A minibinder against Cas2, step by step

The surface covered by this 94-residue helical minibinder centred on a helix rich in arginine, lysine and tyrosine, and extended across a neighbouring strand to the target's C-terminal tail. The target was the bacterial CRISPR-associated endoribonuclease Cas2. All structures and outcomes here were computed, and none was measured.

Target sequence: MWIVVMFDLPTDTKAARRAYTYFRKKLLQDGFTMMQYSVYIRHCASEENAEVHFGRVERFVPDDGEVRIISITDKQFERMRVYWGKRRKPPEHPPAQLELF

Starting binder: GSEASVRAFVAAAREVVANAGDPERRNAAFRRAFRVALRLDNYGQGDDDADEEDFEAGEFLWYNLFRLAEKDLTKEEYERIAPEETRLDEEAQQ

In silico complex, binder last:
């Protein structure tokens, strides 16, 4: 099964940005990976294993902002519909498509 | 500001692409990209001159870095080259 963590955290102050970065680092250290901005996922072998990670994430939650957590089955995850908008996504080698600079 | 860090990241990421067939040079370029993203992250957190745009630039670098790493690195390679503060804890590896 998969845990999906979705958040909306403030970034308008230095303290808020520190809390945001801390939360991201804790998620990464707990084995989550970024699926998209503010959405992190982790595979868990069982529901019991997922409950362990729910408990850990609850301890990391910042004092301000919103965090939503759900578990889904492997089958539900595999059925996820992924859409790219009308704009072309960056190519598989981001440097050439990152001419933001 | 963030402009110099963004340019350094782009240069390192271009080297990742250019060295897709050479894992050692590719991984060295990944290490440079990780260090740049970490420096910008630390700037955005701690520097009095940093603003929300500098922070957002850091998040943009991290997002693209993870997308590139997920595509190009095995889990074992990631563990060797990622900064210590982004590596999996022993408990999380089980």
């Amino acid at each position: 099964m998969w845990i999906v963590v979705m958040f909306d955290l403030p970034t308008d102050t230095k303290a808020a940005r520190r809390a945001y970065t801390y939360f991201r680092k804790k998620l990464l250290q707990d084995g989550f990976t970024m699926m998209q901005y503010s959405v992190y996922i982790r595979h868990c072998a069982s529901e019991e294993n997922a409950e362990v990670h729910f408990g850990r994430v609850e301890r990391f939650v910042p004092d301000d902002g919103e965090v939503r957590i759900i578990s889904i089955t492997d089958k539900q995850f595999e059925r996820m519909r992924v859409y790219w908008g009308k704009r072309r996504k960056p190519p598989e080698h981001p440097p050439a498509q990152l001419e933001l600079f | 500001g963030s402009e110099a860090s963004v340019r350094a990241f782009v240069a390192a990421a271009r080297e990742v692409v250019a060295n897709a067939g050479d894992p050692e040079r590719r991984n060295a370029a990944f290490r440079r990209a990780f260090r740049v993203a970490l420096r910008l992250d630390n700037y955005g957190q701690g520097d009095d001159d940093a603003d929300e745009e500098d922070f957002e630039a850091g998040e943009f670098l991290w997002y693209n870095l993870f997308r590139l790493a997920e595509k190009d690195l095995t889990k074992e390679e990631y563990e060797r080259i990622a900064p210590e503060e982004t590596r999996l804890d022993e408990e999380a590896q089980q």

Each step mutated the incumbent, meaning the best design so far. Every mutation was in the binder, and residues with three-letter names belong to the target unless assigned to the binder.

Step 1 changed glutamate 59 to tyrosine, tryptophan 62 to glutamine, tyrosine 63 to glutamate and glutamate 91 to glutamine. The starting binder could not be placed reliably on Cas2, so its contacts were unknown. The variant scored below it and also lacked a dependable pose.

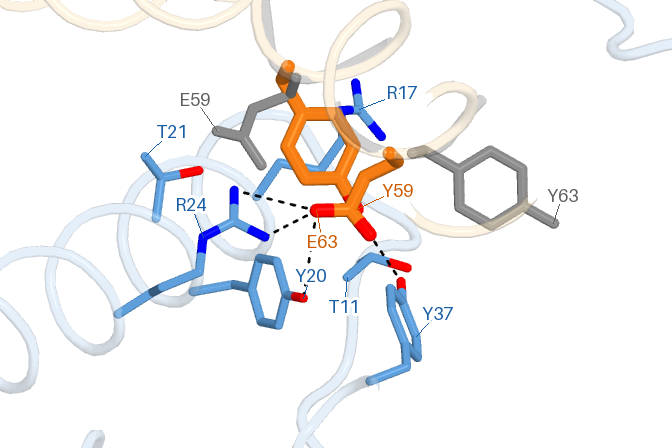
Glutamate 59 to tyrosine and tyrosine 63 to glutamate near Tyr20 and Tyr37, with the old binder overlaid on the new pose (old side chains gray, new orange, target blue). Here and below, any dashes link polar atoms that lie close in one sampled model; a bond that most other predictions lack is treated as absent in the text.

Step 2 took phenylalanine 9 to tryptophan, aspartate 41 to glutamine, phenylalanine 55 to leucine and glutamate 85 to glutamine, one in each helix. The set was expected to hurt, and the placement stayed too uncertain to say why.

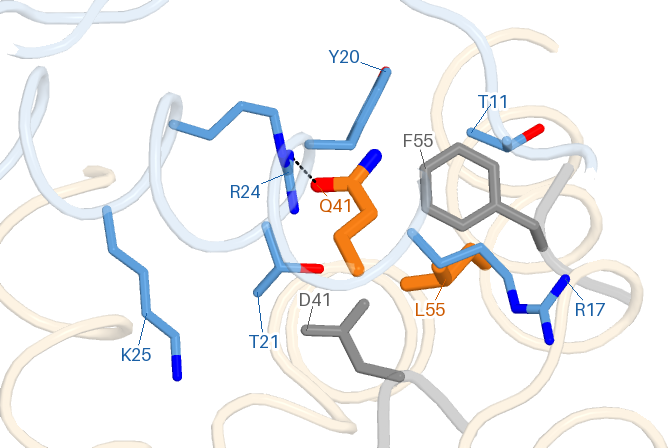
Phenylalanine 55 to leucine and aspartate 41 to glutamine near Tyr20 and Arg24.

Step 3 combined valine 6 to tyrosine, aspartate 51 to glutamate, phenylalanine 55 to threonine and arginine 67 to isoleucine. It scored below the incumbent, again without trustworthy contacts.

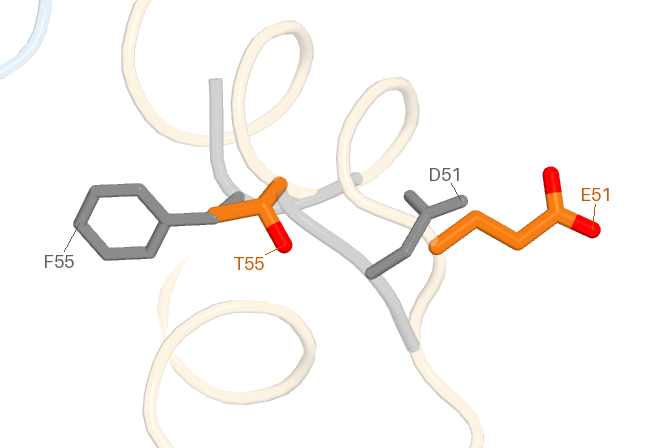
Phenylalanine 55 to threonine and aspartate 51 to glutamate, overlaid on the new pose, with no target residue nearby.

Step 4 changed glutamine 45 to leucine and glycine 46 to threonine in helix 2, with glutamate 52 to isoleucine and phenylalanine 66 to glutamine in helix 3. The variant scored about level with the incumbent, which stayed. Its pose was unresolved.

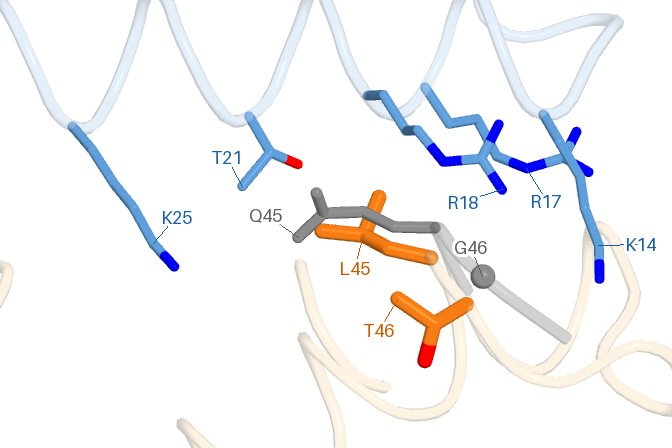
Glutamine 45 to leucine and glycine 46 to threonine near Arg18 and Thr21.

Step 5 brought valine 17 to tyrosine, tyrosine 63 to aspartate and asparagine 64 to leucine. These were expected to hurt, though no reliable pose offered a reason.

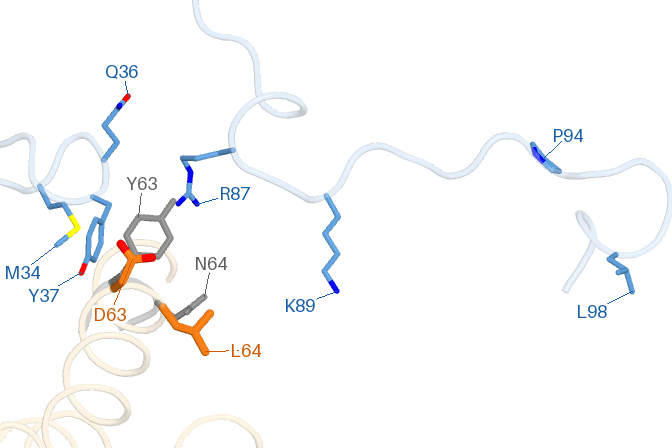
Tyrosine 63 to aspartate and asparagine 64 to leucine near Met34 and Tyr37.

Step 6 paired glutamate 59 to isoleucine in helix 3 with leucine 88 to threonine in helix 4. The modelled interface improved, and this variant became the incumbent. In a now credible pose, the isoleucine lay against Tyr20 and Tyr37 and the threonine against Gly31. A nonpolar side chain may have suited those aromatic rings, but either mutation could have been responsible.

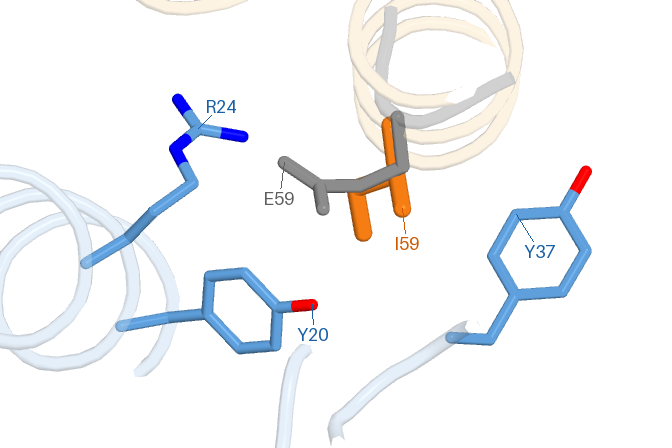
Glutamate 59 to isoleucine near Tyr20, Arg24 and Tyr37.

Step 7 changed valine 17 to leucine, tryptophan 62 to aspartate, tyrosine 63 to valine and phenylalanine 66 to glutamine. The valine had no consistent partner, but the tryptophan rested on Arg24, the tyrosine on Met34, Gln36 and Tyr37, and the phenylalanine on Leu28 and Met34. The variant scored far below the incumbent and lost its defined pose. Stripping the large aromatics from one face of helix 3 probably removed much of its packing surface.

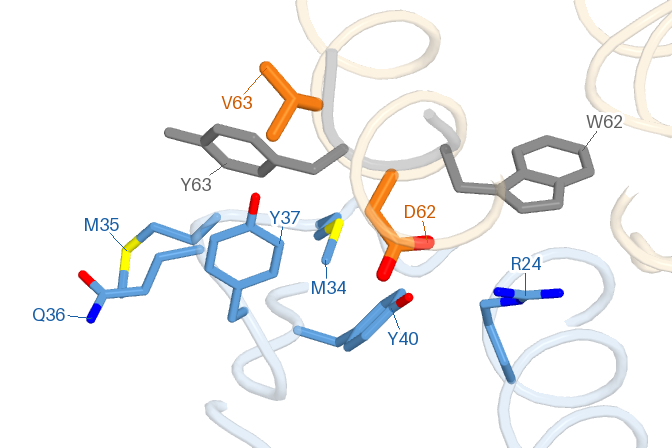
Tryptophan 62 to aspartate and tyrosine 63 to valine, overlaid on the earlier pose near Arg24, Met34 and Tyr37.

Step 8 took glutamine 45 to leucine, isoleucine 59 to glutamate and phenylalanine 66 to glutamine. Glutamine 45 had touched Thr21 and Arg18, making a backbone hydrogen bond to the latter. The isoleucine had met Tyr20 and Tyr37, and the phenylalanine Leu28 and Met34. The modelled interface deteriorated, and the placement became uncertain. A polar amide at binder position 66 may have covered its hydrophobic patch poorly.

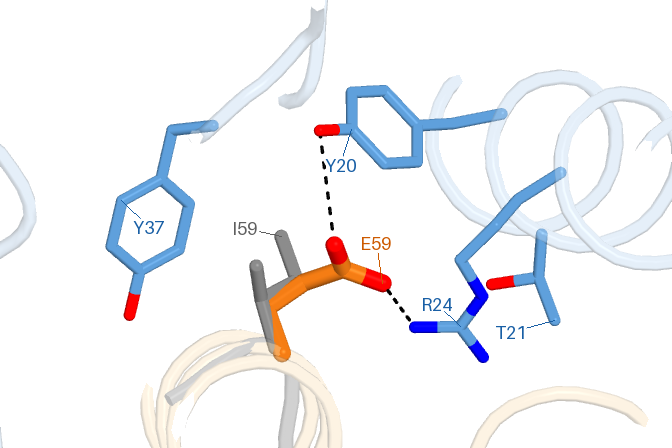
Isoleucine 59 to glutamate near Tyr20, Arg24 and Tyr37.

Step 9 repeated glutamine 45 to leucine and isoleucine 59 to glutamate, this time with glycine 46 to threonine. The glycine had only grazed Lys14. This variant scored far above the incumbent and replaced it. The leucine kept the glutamine's contacts and added Tyr22, while the threonine brushed Arg18. The restored glutamate formed a hydrogen bond to Tyr20 and a salt bridge with Arg24, so position 59 did not have to be nonpolar. Arg18 also gained a backbone hydrogen bond from binder Gly44 and a salt bridge from binder Asp48, suggesting a closer fit around the basic helix. The contrast with step 8 could reflect adding threonine 46, keeping phenylalanine 66, or both.

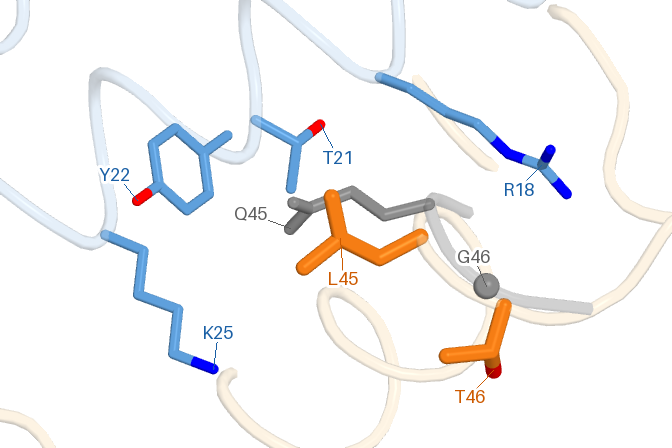
Glutamine 45 to leucine and glycine 46 to threonine, overlaid on the new pose near Arg18, Thr21 and Tyr22.

Step 10 changed valine 10 to lysine, phenylalanine 55 to aspartate and alanine 92 to tryptophan. The valine had touched Gln97, and the phenylalanine Thr11, Arg17 and Tyr20. The alanine had sat against Asp30, with a backbone hydrogen bond to Arg42. The modelled interface deteriorated sharply, leaving no clear pose. Replacing nonpolar contacts with charges, or crowding the alanine's site, could have caused this.

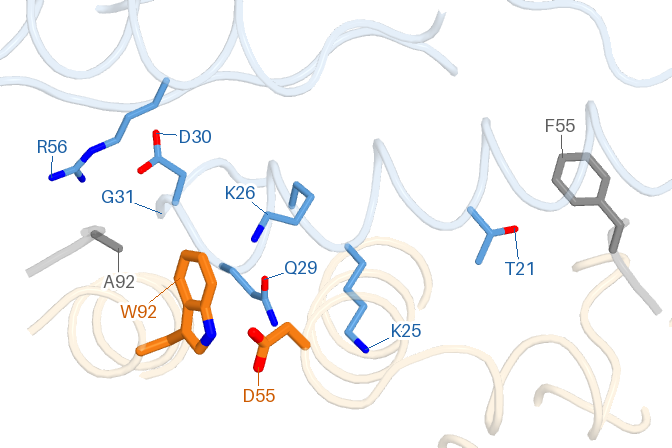
Phenylalanine 55 to aspartate and alanine 92 to tryptophan, overlaid on the earlier pose with Thr21, Gln29 and Asp30.

Step 11 combined valine 6 to leucine, aspartate 51 to alanine and tyrosine 78 to asparagine. The valine had met Gln97, the aspartate had skimmed Arg17, and the tyrosine had leaned on Thr33. The set was expected to hurt badly, and the binder could no longer be placed. Losing the ring against Thr33 was one plausible cause.

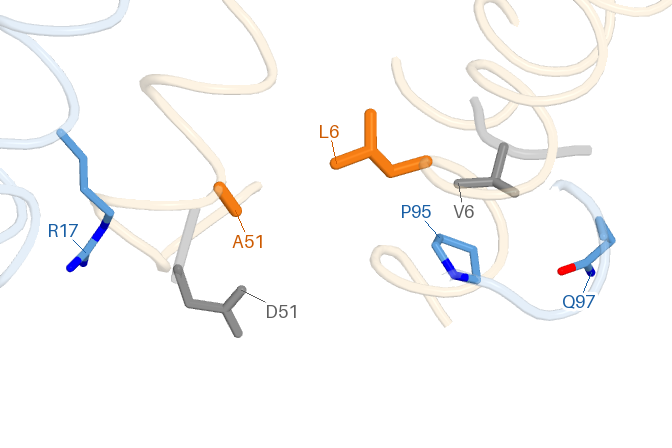
Valine 6 to leucine and aspartate 51 to alanine, overlaid on the earlier pose near Arg17 and Gln97.

Step 12 changed glutamate 52 to arginine and phenylalanine 55 to tyrosine. Both old residues had touched Arg17, and the phenylalanine also Thr11 and Tyr20. The variant scored far below the incumbent, with no settled pose. Arg17 may have repelled the new arginine, or the added hydroxyl may have fitted poorly.

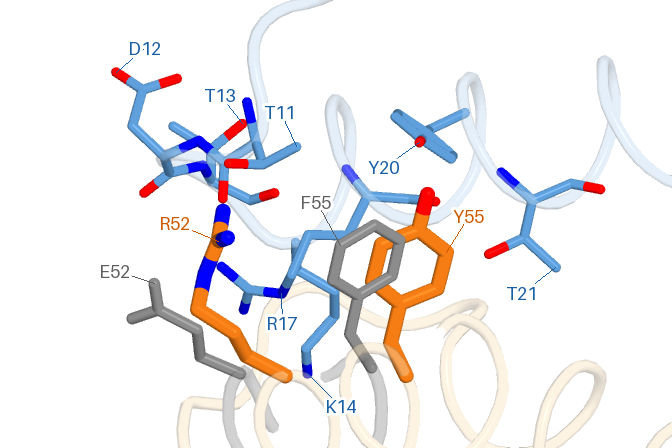
Phenylalanine 55 to tyrosine and glutamate 52 to arginine, overlaid on the earlier pose near Thr11, Arg17 and Tyr20.

Step 13 tried phenylalanine 55 to tyrosine alongside arginine 7 to leucine, leucine 45 to tryptophan and leucine 61 to tryptophan. Leucine 45 had nestled against Arg18, Thr21 and Tyr22, whereas arginine 7 only brushed Gln97 and leucine 61 Leu98. The modelled interface deteriorated severely and the pose became unreliable. The tyrosine shared with step 12 was a suspect, but so were the bulky tryptophans.

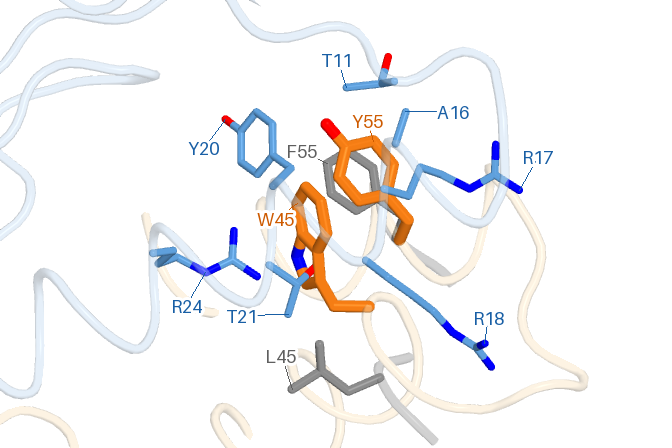
Leucine 45 to tryptophan and phenylalanine 55 to tyrosine, overlaid on the earlier pose near Arg18 and Tyr20.

Step 14 made a single mutation in helix 4, arginine 87 to tyrosine. The arginine had made only glancing contact with Leu28 and Gln29. The change was expected to hurt greatly, and it left no dependable pose. Such faint contacts did not explain the loss.

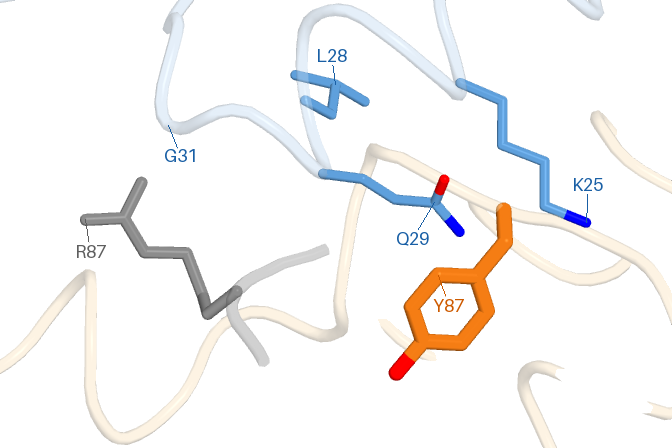
Arginine 87 to tyrosine, overlaid on the earlier pose near Leu28 and Gln29.

Step 15 changed leucine 61 to phenylalanine, glutamate 85 to aspartate, aspartate 89 to phenylalanine and glutamine 94 to methionine. The glutamate had a backbone hydrogen bond to Gln29, and the others lightly touched Leu98, Gln29 and Asn49, respectively. The variant scored far below the incumbent and could not be positioned with confidence. Aspartate favors helices less than glutamate and may have unsettled helix 4, though no mutation was isolated.

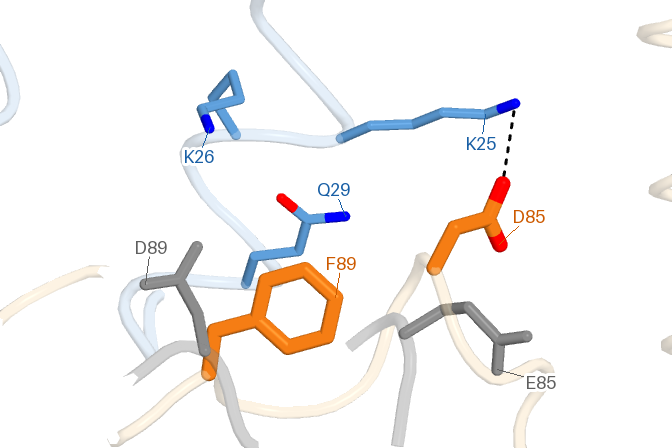
Glutamate 85 to aspartate and aspartate 89 to phenylalanine near Lys25 and Gln29.

Step 16 made a single mutation in helix 3, aspartate 72 to phenylalanine. The aspartate had no regular partner on the target. The change was expected to help and was carried forward. The new ring met Phe101 and the pose shifted. Binder Asn64 reached Leu98, while Lys25 gained a salt bridge from binder Asp89 and a hydrogen bond from binder Gln93. Binder Val6 left Gln97. The gain probably came from aromatic packing on the tail together with this repositioning.

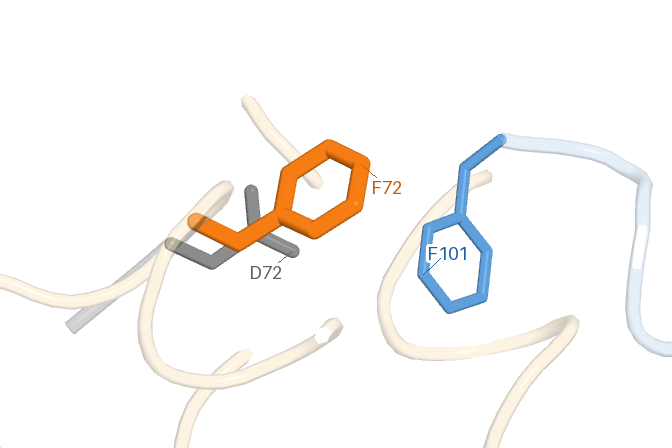
Aspartate 72 to phenylalanine near Phe101.

Step 17 combined valine 10 to leucine, glutamate 52 to isoleucine, threonine 86 to phenylalanine and glutamate 90 to arginine. The valine had touched Leu98, glutamate 52 Arg17 and glutamate 90 Gln29, while the threonine scarcely reached Leu28 and Gln29. The variant scored above the incumbent and took its place. The phenylalanine now rested on Leu28 and Gln29, the leucine met Gln97, the isoleucine kept Arg17, and the arginine had no lasting contact. Binder Lys71 gained a hydrogen bond to the Phe101 backbone, although binder Gln93 lost its bond to Lys25. Fuller coverage of Leu28 was a plausible contributor, but the credit belonged to the set.

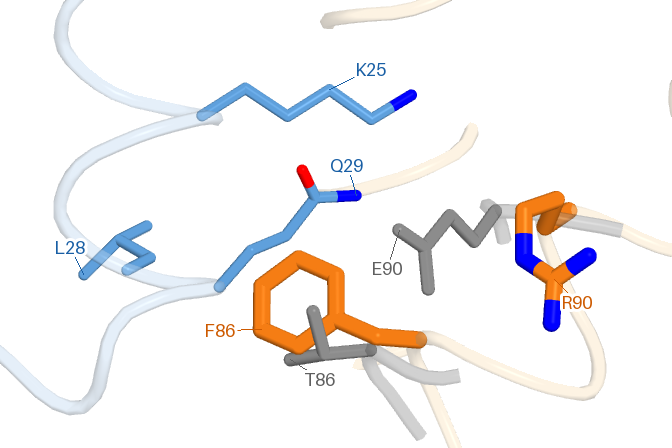
Threonine 86 to phenylalanine and glutamate 90 to arginine near Leu28 and Gln29.

Step 18 changed phenylalanine 60 to arginine and phenylalanine 66 to glutamate. The first ring had lain against Pro91, His93 and Gln97, the second against Leu28, Thr33 and Met34. The modelled interface deteriorated greatly. In a shifted pose, the arginine merely grazed Tyr37 and the glutamate kept only Met34. The hydrogen bonds to Tyr20 and Phe101 also disappeared. Charged side chains are costly to bury and were probably poor substitutes for these rings.

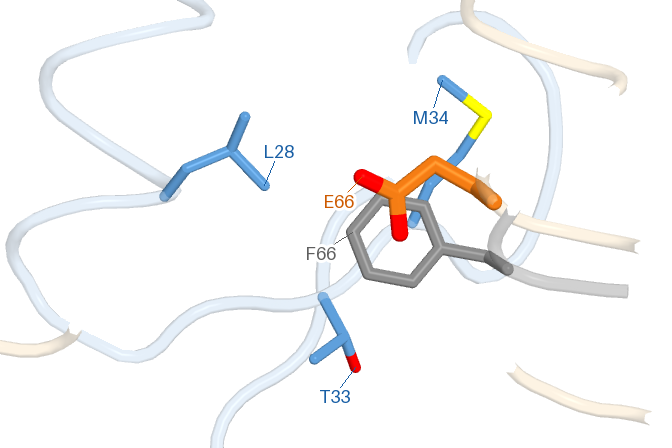
Phenylalanine 66 to glutamate near Leu28, Thr33 and Met34.

Step 19 paired glycine 58 to asparagine with glutamate 85 to alanine. The glycine had skimmed Arg24, and the glutamate by now had no stable contact. The variant scored about level with the incumbent, which was retained. The asparagine brushed Thr21 and Arg24, and the alanine found no partner. Binder Glu59 lost its Tyr20 hydrogen bond and its Tyr37 contact, suggesting that neither was essential.

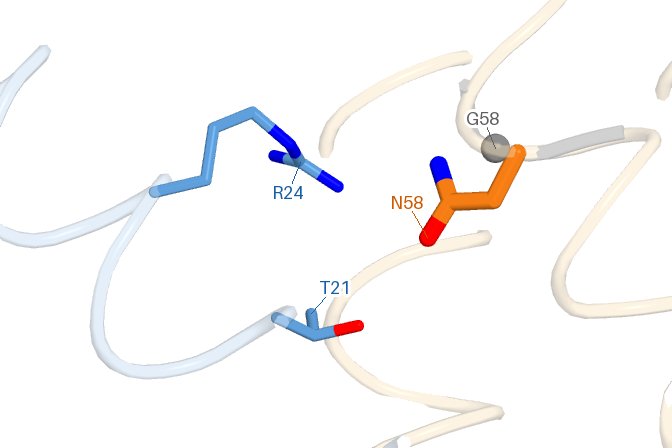
Glycine 58 to asparagine near Thr21 and Arg24.

The best design overall came from step 17. It scored far above the start and had a confidently predicted interface. This binder carried forward Leu10, Leu45, Thr46, Ile52, Phe72, Phe86, Thr88 and Arg90, with position 59 back at glutamate.

Final binder: GSEASVRAFLAAAREVVANAGDPERRNAAFRRAFRVALRLDNYGLTDDDADIEDFEAGEFLWYNLFRLAEKFLTKEEYERIAPEEFRTDREAQQ

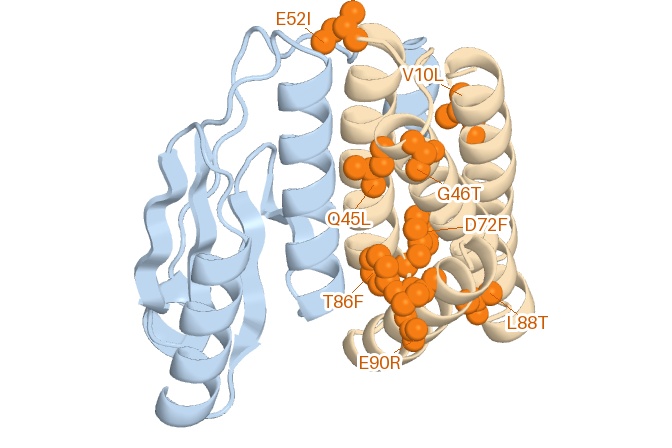
The final complex, with Cas2 pale blue, the binder pale orange and side chains that differ from the start as orange spheres.

The predictions favored a binder with an aromatic face on helix 3. Its Phe55 met the target's Arg17 and Tyr20, its Phe60 met the target's Pro91, His93 and Gln97, and its Trp62, Tyr63 and Phe66 together covered the target's Leu28, Met34 and Tyr37. Nonpolar side chains suited the edges, with leucine at binder position 45 against Tyr22 and phenylalanine at 86 against Leu28. Phenylalanine at 72 was the only gain isolated by a single mutation, although its Phe101 contact was not among the final design's steady ones.

Along the basic helix, the favored designs offered acidic side chains at binder positions 41 and 59 for Arg24, 48 for Arg18 and 89 for Lys25, plus backbone hydrogen bonds to Arg18 from the end of helix 2. The predictions disfavored tyrosine at binder position 87. On the weaker evidence of combined mutations, they also argued against altering phenylalanine 55, placing a positive charge beside Arg17, or trading the helix 3 aromatics for small, polar or charged residues.